Designing a nanobody against a Prymnesiophyceae kinesin light chain

The site on this kinesin light chain from Prymnesiophyceae is a largely helical surface where aromatic rings and leucines lie among serines, asparagines and glutamates. A binder has to cover the nonpolar patches while leaving the polar groups beside them with a partner or access to water. All structures and outcomes here are computed, so experiments might show different effects on binding.

The target sequence, possibly one domain of the protein: QLLQDKGDLTRAEALLGEALQGCRETLGDRDPKTLTSINNLSALLYAKGDLDGAEPLLREVVAGFRDTLGDGHPSTLSFIYGLASLLQEQGKLGEAIPLFREELEGCAARYGEEHKET

The starting design, a 124-residue nanobody: QVQLQESGGGLVQTGGSLRLSCKASGRTYRYNVMAWSRQAPGKQREFVASIDLDLDFTYYSGSVKGRFTVSRDNAKETVYLQMNDLKPEDSAVYYCAAARFVHNVFRPERVDYWGRGTQVTVSS

Numbering runs sequentially along each chain rather than following an antibody scheme, and every mutation is in the binder. Each variant is made from the running best, initially the starting design, and compared with it.

The first variant pairs N32F in CDR1 with F101Y in CDR3, and its predicted affinity is lower. F32 keeps the asparagine's contact with target S78 and adds P74 and C107. Y101 still meets target L58 and G82 but leaves F79 and Y81. The binder shifts, and its R107 loses a salt bridge to target E89. Either the added bulk at 32 or the hydroxyl at 101 could be responsible.

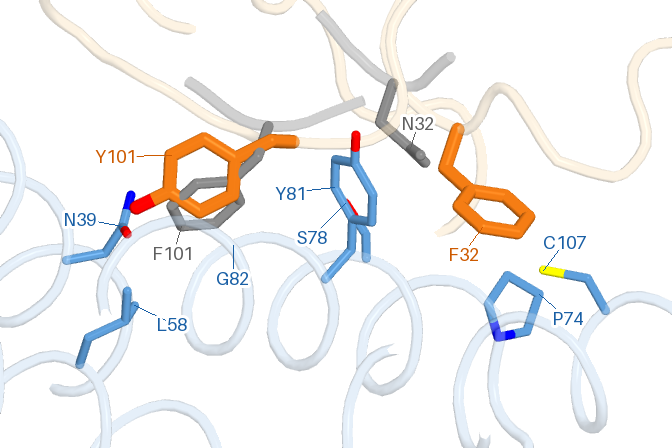
F101Y and N32F near target P74, S78, Y81 and G82, with old side chains gray, new ones orange and target residues blue. Each close-up shows one of several predicted models, with close polar atoms joined by dashes; only those that persist from model to model count as bonds in the text.

F57L in CDR2 with R100G in CDR3 gives a far poorer predicted binder. Beforehand, F57 rests on target T36 and N40, while R100 lies against target Y81 and makes a backbone hydrogen bond to S78. The variant cannot be placed reliably. Glycine removes the side chain and may loosen the loop, though its effect is not isolated.

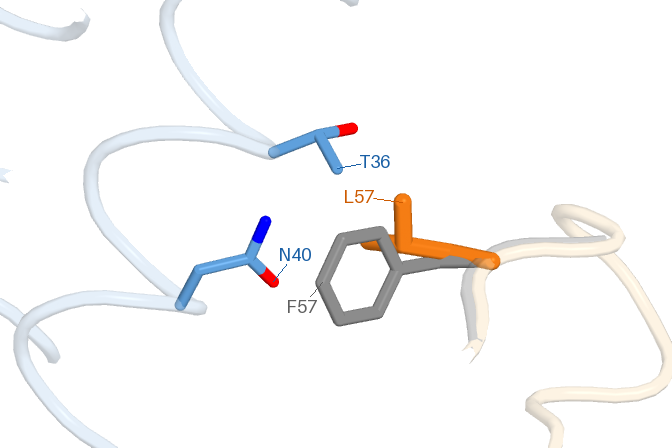
F57L laid onto the earlier design's pose, beside target T36 and N40.

With Y29S in CDR1 and F57M in CDR2, the modelled interface improves. S29 gives up the tyrosine's contact with target Y111 and only grazes E114, while M57 keeps target T36 and trades N40 for N39. Binder R30 gains a salt bridge to target E103 and packing against C107, perhaps because its smaller neighbor lets CDR1 settle differently. Both mutations are carried forward and share the credit.

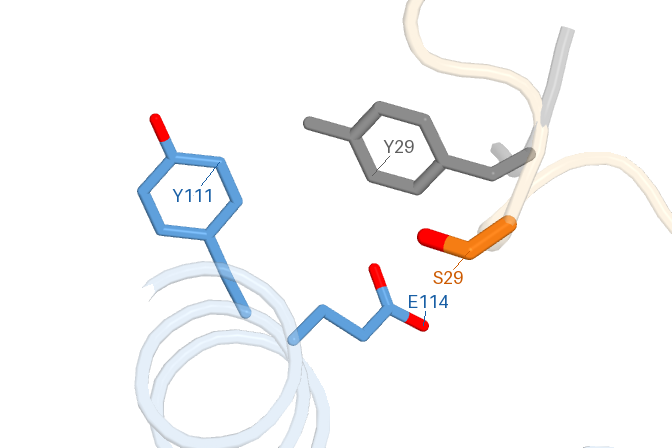
Y29S with target Y111 and E114.

R110L in CDR3 is strongly disfavored by the calculation. The arginine forms a salt bridge with target E89, whereas leucine merely brushes target Y46. New packing by binder D54 and H103 does not compensate, which suggests that this position needs a long side chain capable of polar bonds.

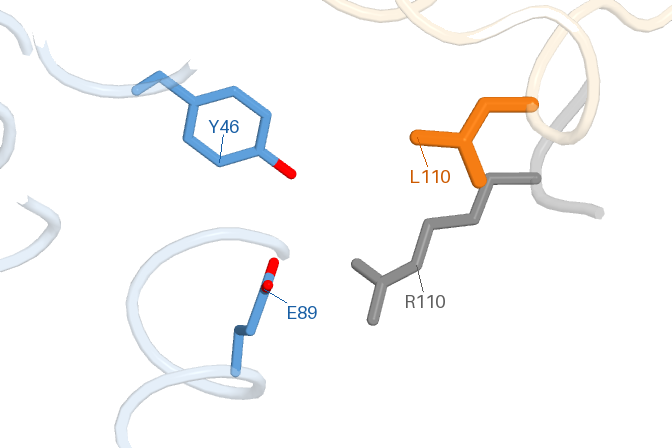
R110L with target Y46 and E89.

Predicted affinity is much lower for E109R, also in CDR3. The glutamate has no persistent target contact and the variant has no dependable pose, so contacts do not explain the loss. Reversing a charge close to binder R107 and R110 might disturb the loop's shape.

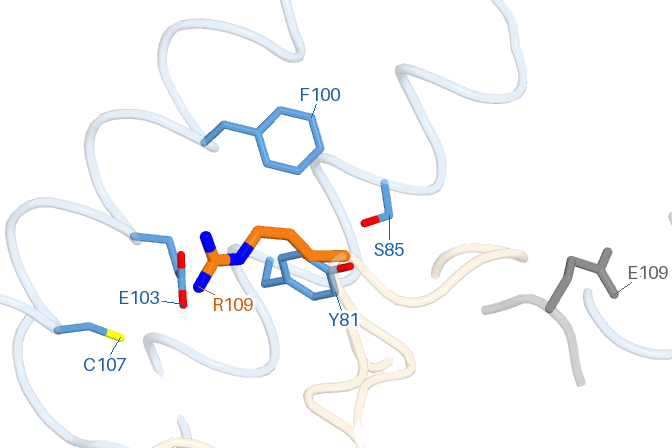
E109R laid onto the earlier design's pose, with target Y81, S85 and E103.

Combining S29F in CDR1 with Y59D in CDR2 makes the modelled interface deteriorate sharply. In the running best, S29 hardly reaches target E114 and Y59 hydrogen bonds to target N39. The variant's placement is uncertain. A ring at 29 may undo the CDR1 arrangement, or the short, charged aspartate may fail to replace the tyrosine.

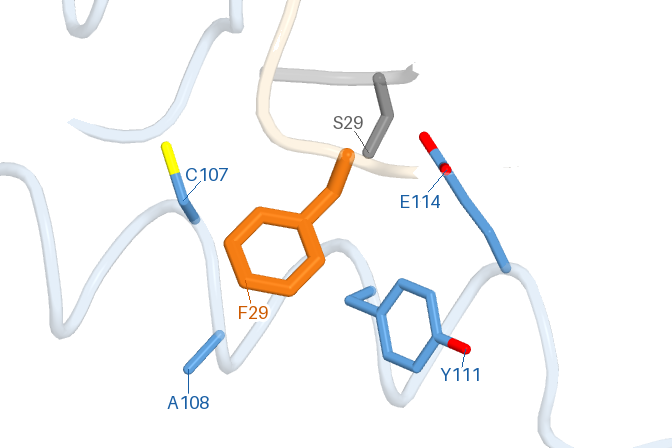
S29F with target C107, A108, Y111 and E114.

V102M in CDR3 yields a much poorer predicted binder. Neither valine nor methionine touches the target consistently in this background, so the contacts leave the result unexplained.

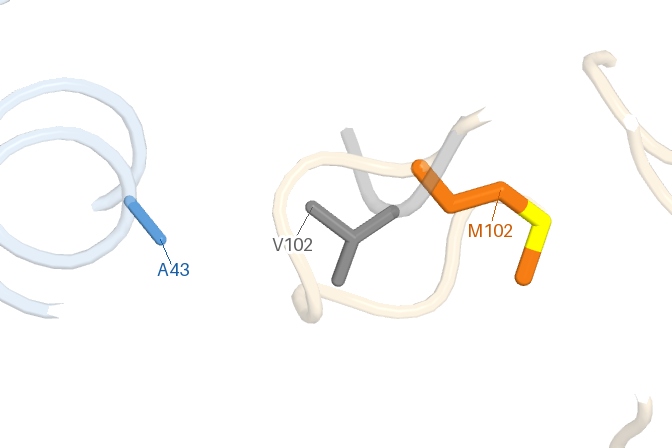
V102M with target A43.

F101A in CDR3 is favored by the calculation and joins the running best. Phenylalanine contacts target L58, S78, F79, Y81 and G82, of which alanine retains only Y81. However, binder H103 now reaches target L58 and both packs against and hydrogen bonds to S42. The ring may have been keeping histidine from a spot that suits its mix of flat surface and polar atoms. A residue with extensive contacts can thus still be worth shrinking.

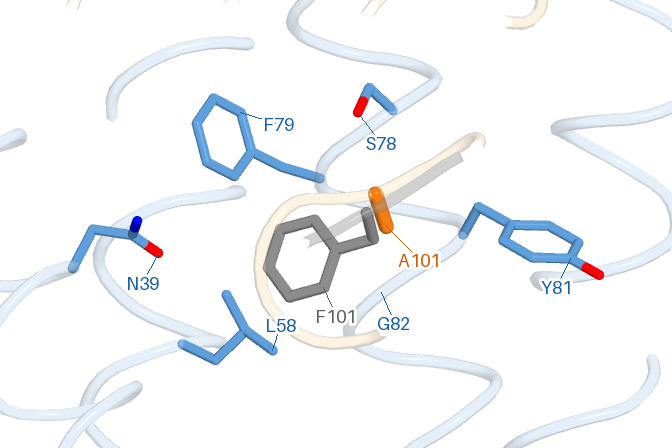
F101A with target L58, S78, F79, Y81 and G82.

D54E in CDR2 gives higher predicted affinity and is also kept. Both acids lie against target P74. Binder S29 now meets that proline too, and binder N32 exchanges its hydrogen bond to target S78 for packing. Since the charge is unchanged, the gain plausibly comes from extra reach that lets CDR1 and CDR2 adjust.

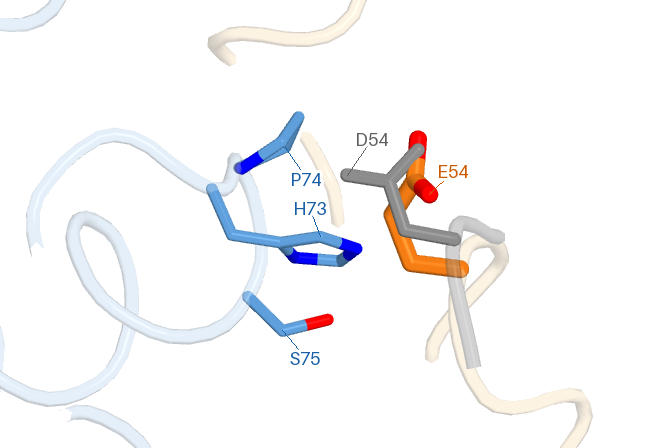
D54E with target H73, P74 and S75.

The pair T58N in CDR2 and R100Y in CDR3 is heavily disfavored in the calculation. T58 has no stable target contact, but R100 packs against and hydrogen bonds to target Y81, besides its backbone bond to S78. No reliable pose emerges for the variant. Losing the arginine is the likelier cause, although T58N may contribute.

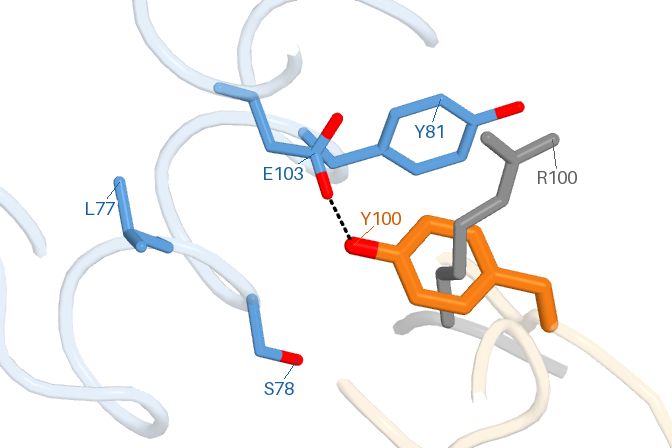
R100Y with target L77, S78, Y81 and E103.

When N32D in CDR1 accompanies R100H in CDR3, predicted affinity is far lower. Both original residues engage target S78, R100 also holds Y81, and the new contacts cannot be assigned with confidence. Histidine lacks arginine's reach, and aspartate brings a charge that is costly to bury. Glycine, tyrosine and histidine at 100 all coincide with large losses, which implicates R100, though each comes with a second mutation.

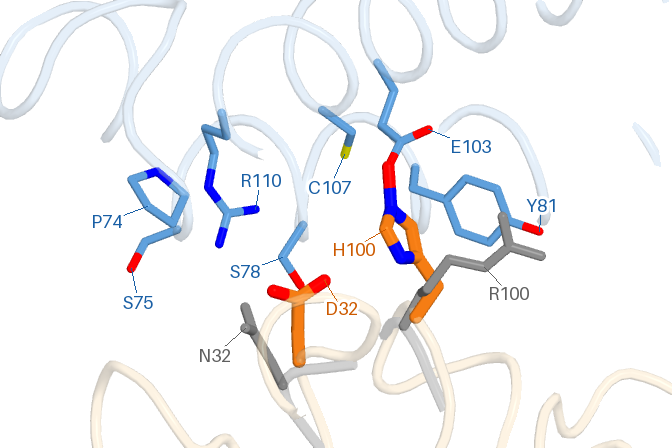
R100H and N32D with target P74, S75, S78, Y81 and E103.

N32L in CDR1 plus F106I in CDR3 makes a poorer predicted binder. I106 preserves the ring's contacts with target A43, Y46 and A47. Position 32 moves from target S78 to P74, while binder S29 and E54 lose that proline and binder L55 leaves target F79. Leucine may be displacing its neighbors, but isoleucine could also fit less well. Gains elsewhere, including a salt bridge from binder R110 to target E89, do not make up the difference.

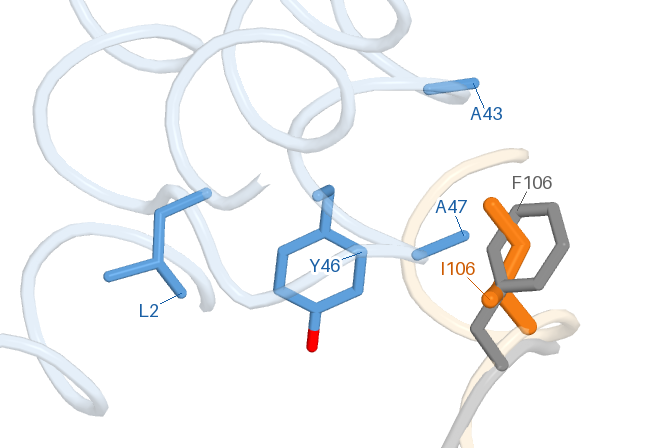
F106I with target A43, Y46 and A47.

R30K in CDR1 and V102S in CDR3 leave predicted affinity about the same, and neither is kept. Lysine loses the arginine's salt bridge to target E103 and its contact with C107. Serine, like valine, only skims the target around N39. Binder M57 and Y59 gain packing on target F79 and A43, respectively, so either gains offset losses or the salt bridge contributes little.

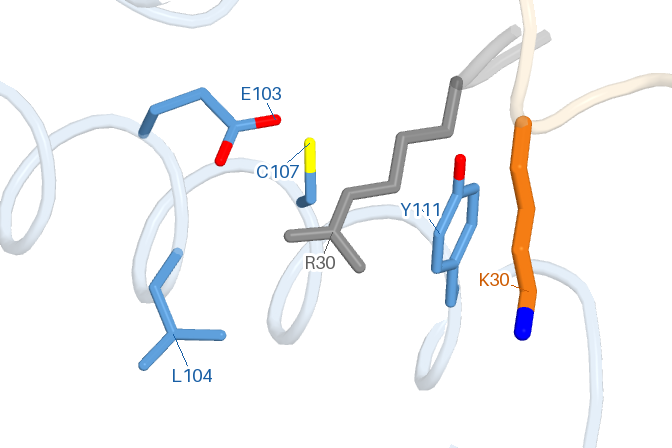
R30K with target E103, L104, C107 and Y111.

The modelled interface deteriorates with E54P in CDR2. Proline sits against target S75 instead of P74, and the binder shifts. Its R100 gains a salt bridge to target E103 but loses the backbone hydrogen bond to S78. Proline's constrained backbone probably reshapes CDR2, with consequences that extend to CDR3.

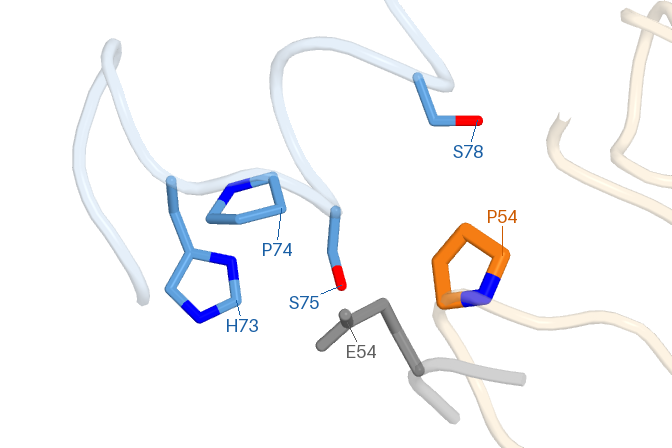
E54P with target H73, P74, S75 and S78.

N104Q in CDR3 lowers predicted affinity. Both amides touch target Y81, but only asparagine hydrogen bonds to S85. Binder R110 also leaves target S85 and pairs with E89. The extra methylene seems to carry the amide beyond the geometry that the serine requires.

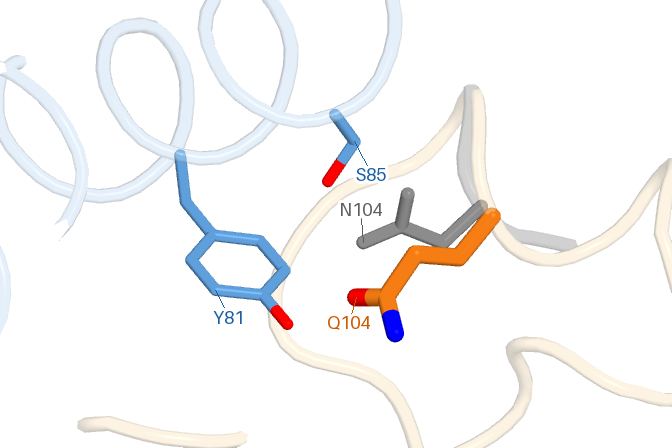
N104Q with target Y81 and S85.

L55F in CDR2 together with V102I in CDR3 produces a far poorer predicted binder. F55 keeps the leucine's contact with target F65 but exchanges F79 for T36, while I102 remains at the margin near target N39. Binder S29 and E54 both come off target P74. The rigid ring may push CDR2 out of place, though a cost from isoleucine cannot be excluded.

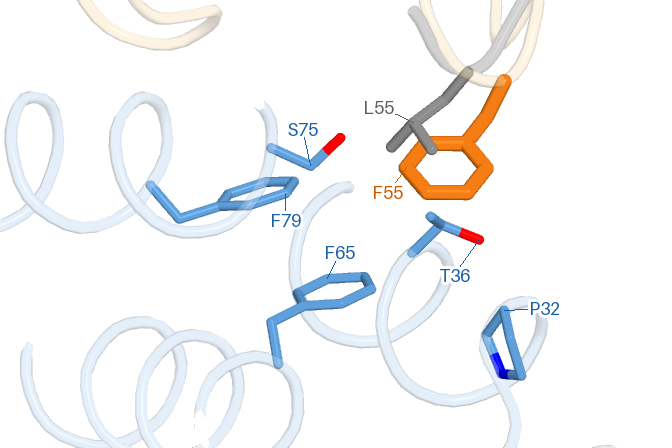
L55F with target T36, F65 and F79.

V102M and F106L, both in CDR3, raise predicted affinity and become part of the running best. M102 lightly touches target N39, S78 and F79, where valine grazed N39 and A43. L106 retains target A43 and Y46 but releases A47. Binder N32 and D52 gain hydrogen bonds to target S75 and binder E54 reaches target H73, although N32 and L55 lose their packing on target S78 and F79. The contrast with V102M alone suggests that context matters: F101A may have made room for methionine, or D54E or F106L may account for the difference.

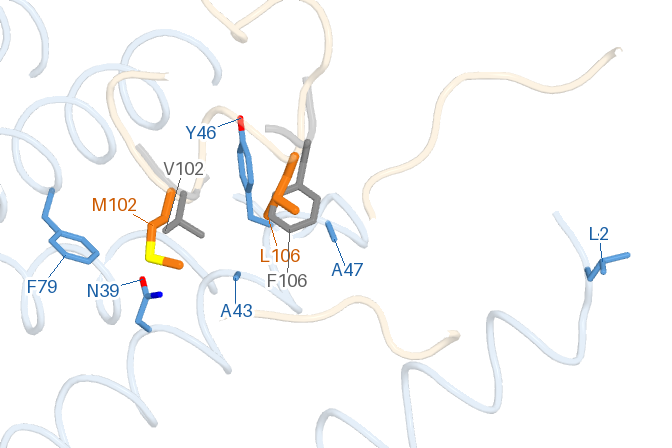
F106L and V102M with target N39, A43, Y46, A47 and F79.

This variant is the best overall, carrying Y29S, D54E, F57M, F101A, V102M and F106L. It is a far better predicted binder than the start, and its interface is modelled with confidence.

Its sequence: QVQLQESGGGLVQTGGSLRLSCKASGRTSRYNVMAWSRQAPGKQREFVASIDLELDMTYYSGSVKGRFTVSRDNAKETVYLQMNDLKPEDSAVYYCAAARAMHNVLRPERVDYWGRGTQVTVSS

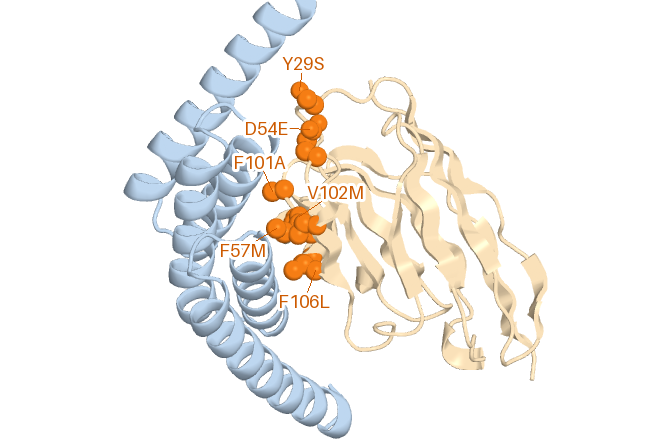
The whole final complex, with the target pale blue, the binder pale orange and side chains that differ from the start as orange spheres.

Against this target, the predictions favor a CDR3 whose side chains combine packing with polar bonds. Binder R100 serves target S78 and Y81, binder H103 fits among target S42, A43, Y46 and L58, and the short amide of binder N104 meets target S85. Binder R107 engages target Y46 and E89, while binder R110 bonds to target S85 and Q88. Alanine is preferred to phenylalanine at binder position 101, and methionine at 102 is supported only alongside leucine at 106 in the final background.

In the binder's other loops, the predictions favor small polar residues at 29 and 32, with D52 and E54, around target H73 to S75. Flexible nonpolar side chains at binder 55 and 57 cover target F65 and its surroundings, and binder Y59 lies against target N40 and A43. The single mutations argue against proline at binder position 54, glutamine at 104, arginine at 109 and leucine at 110. Less directly, the paired mutations argue against replacing R100 or putting phenylalanine at 29, 32 or 55.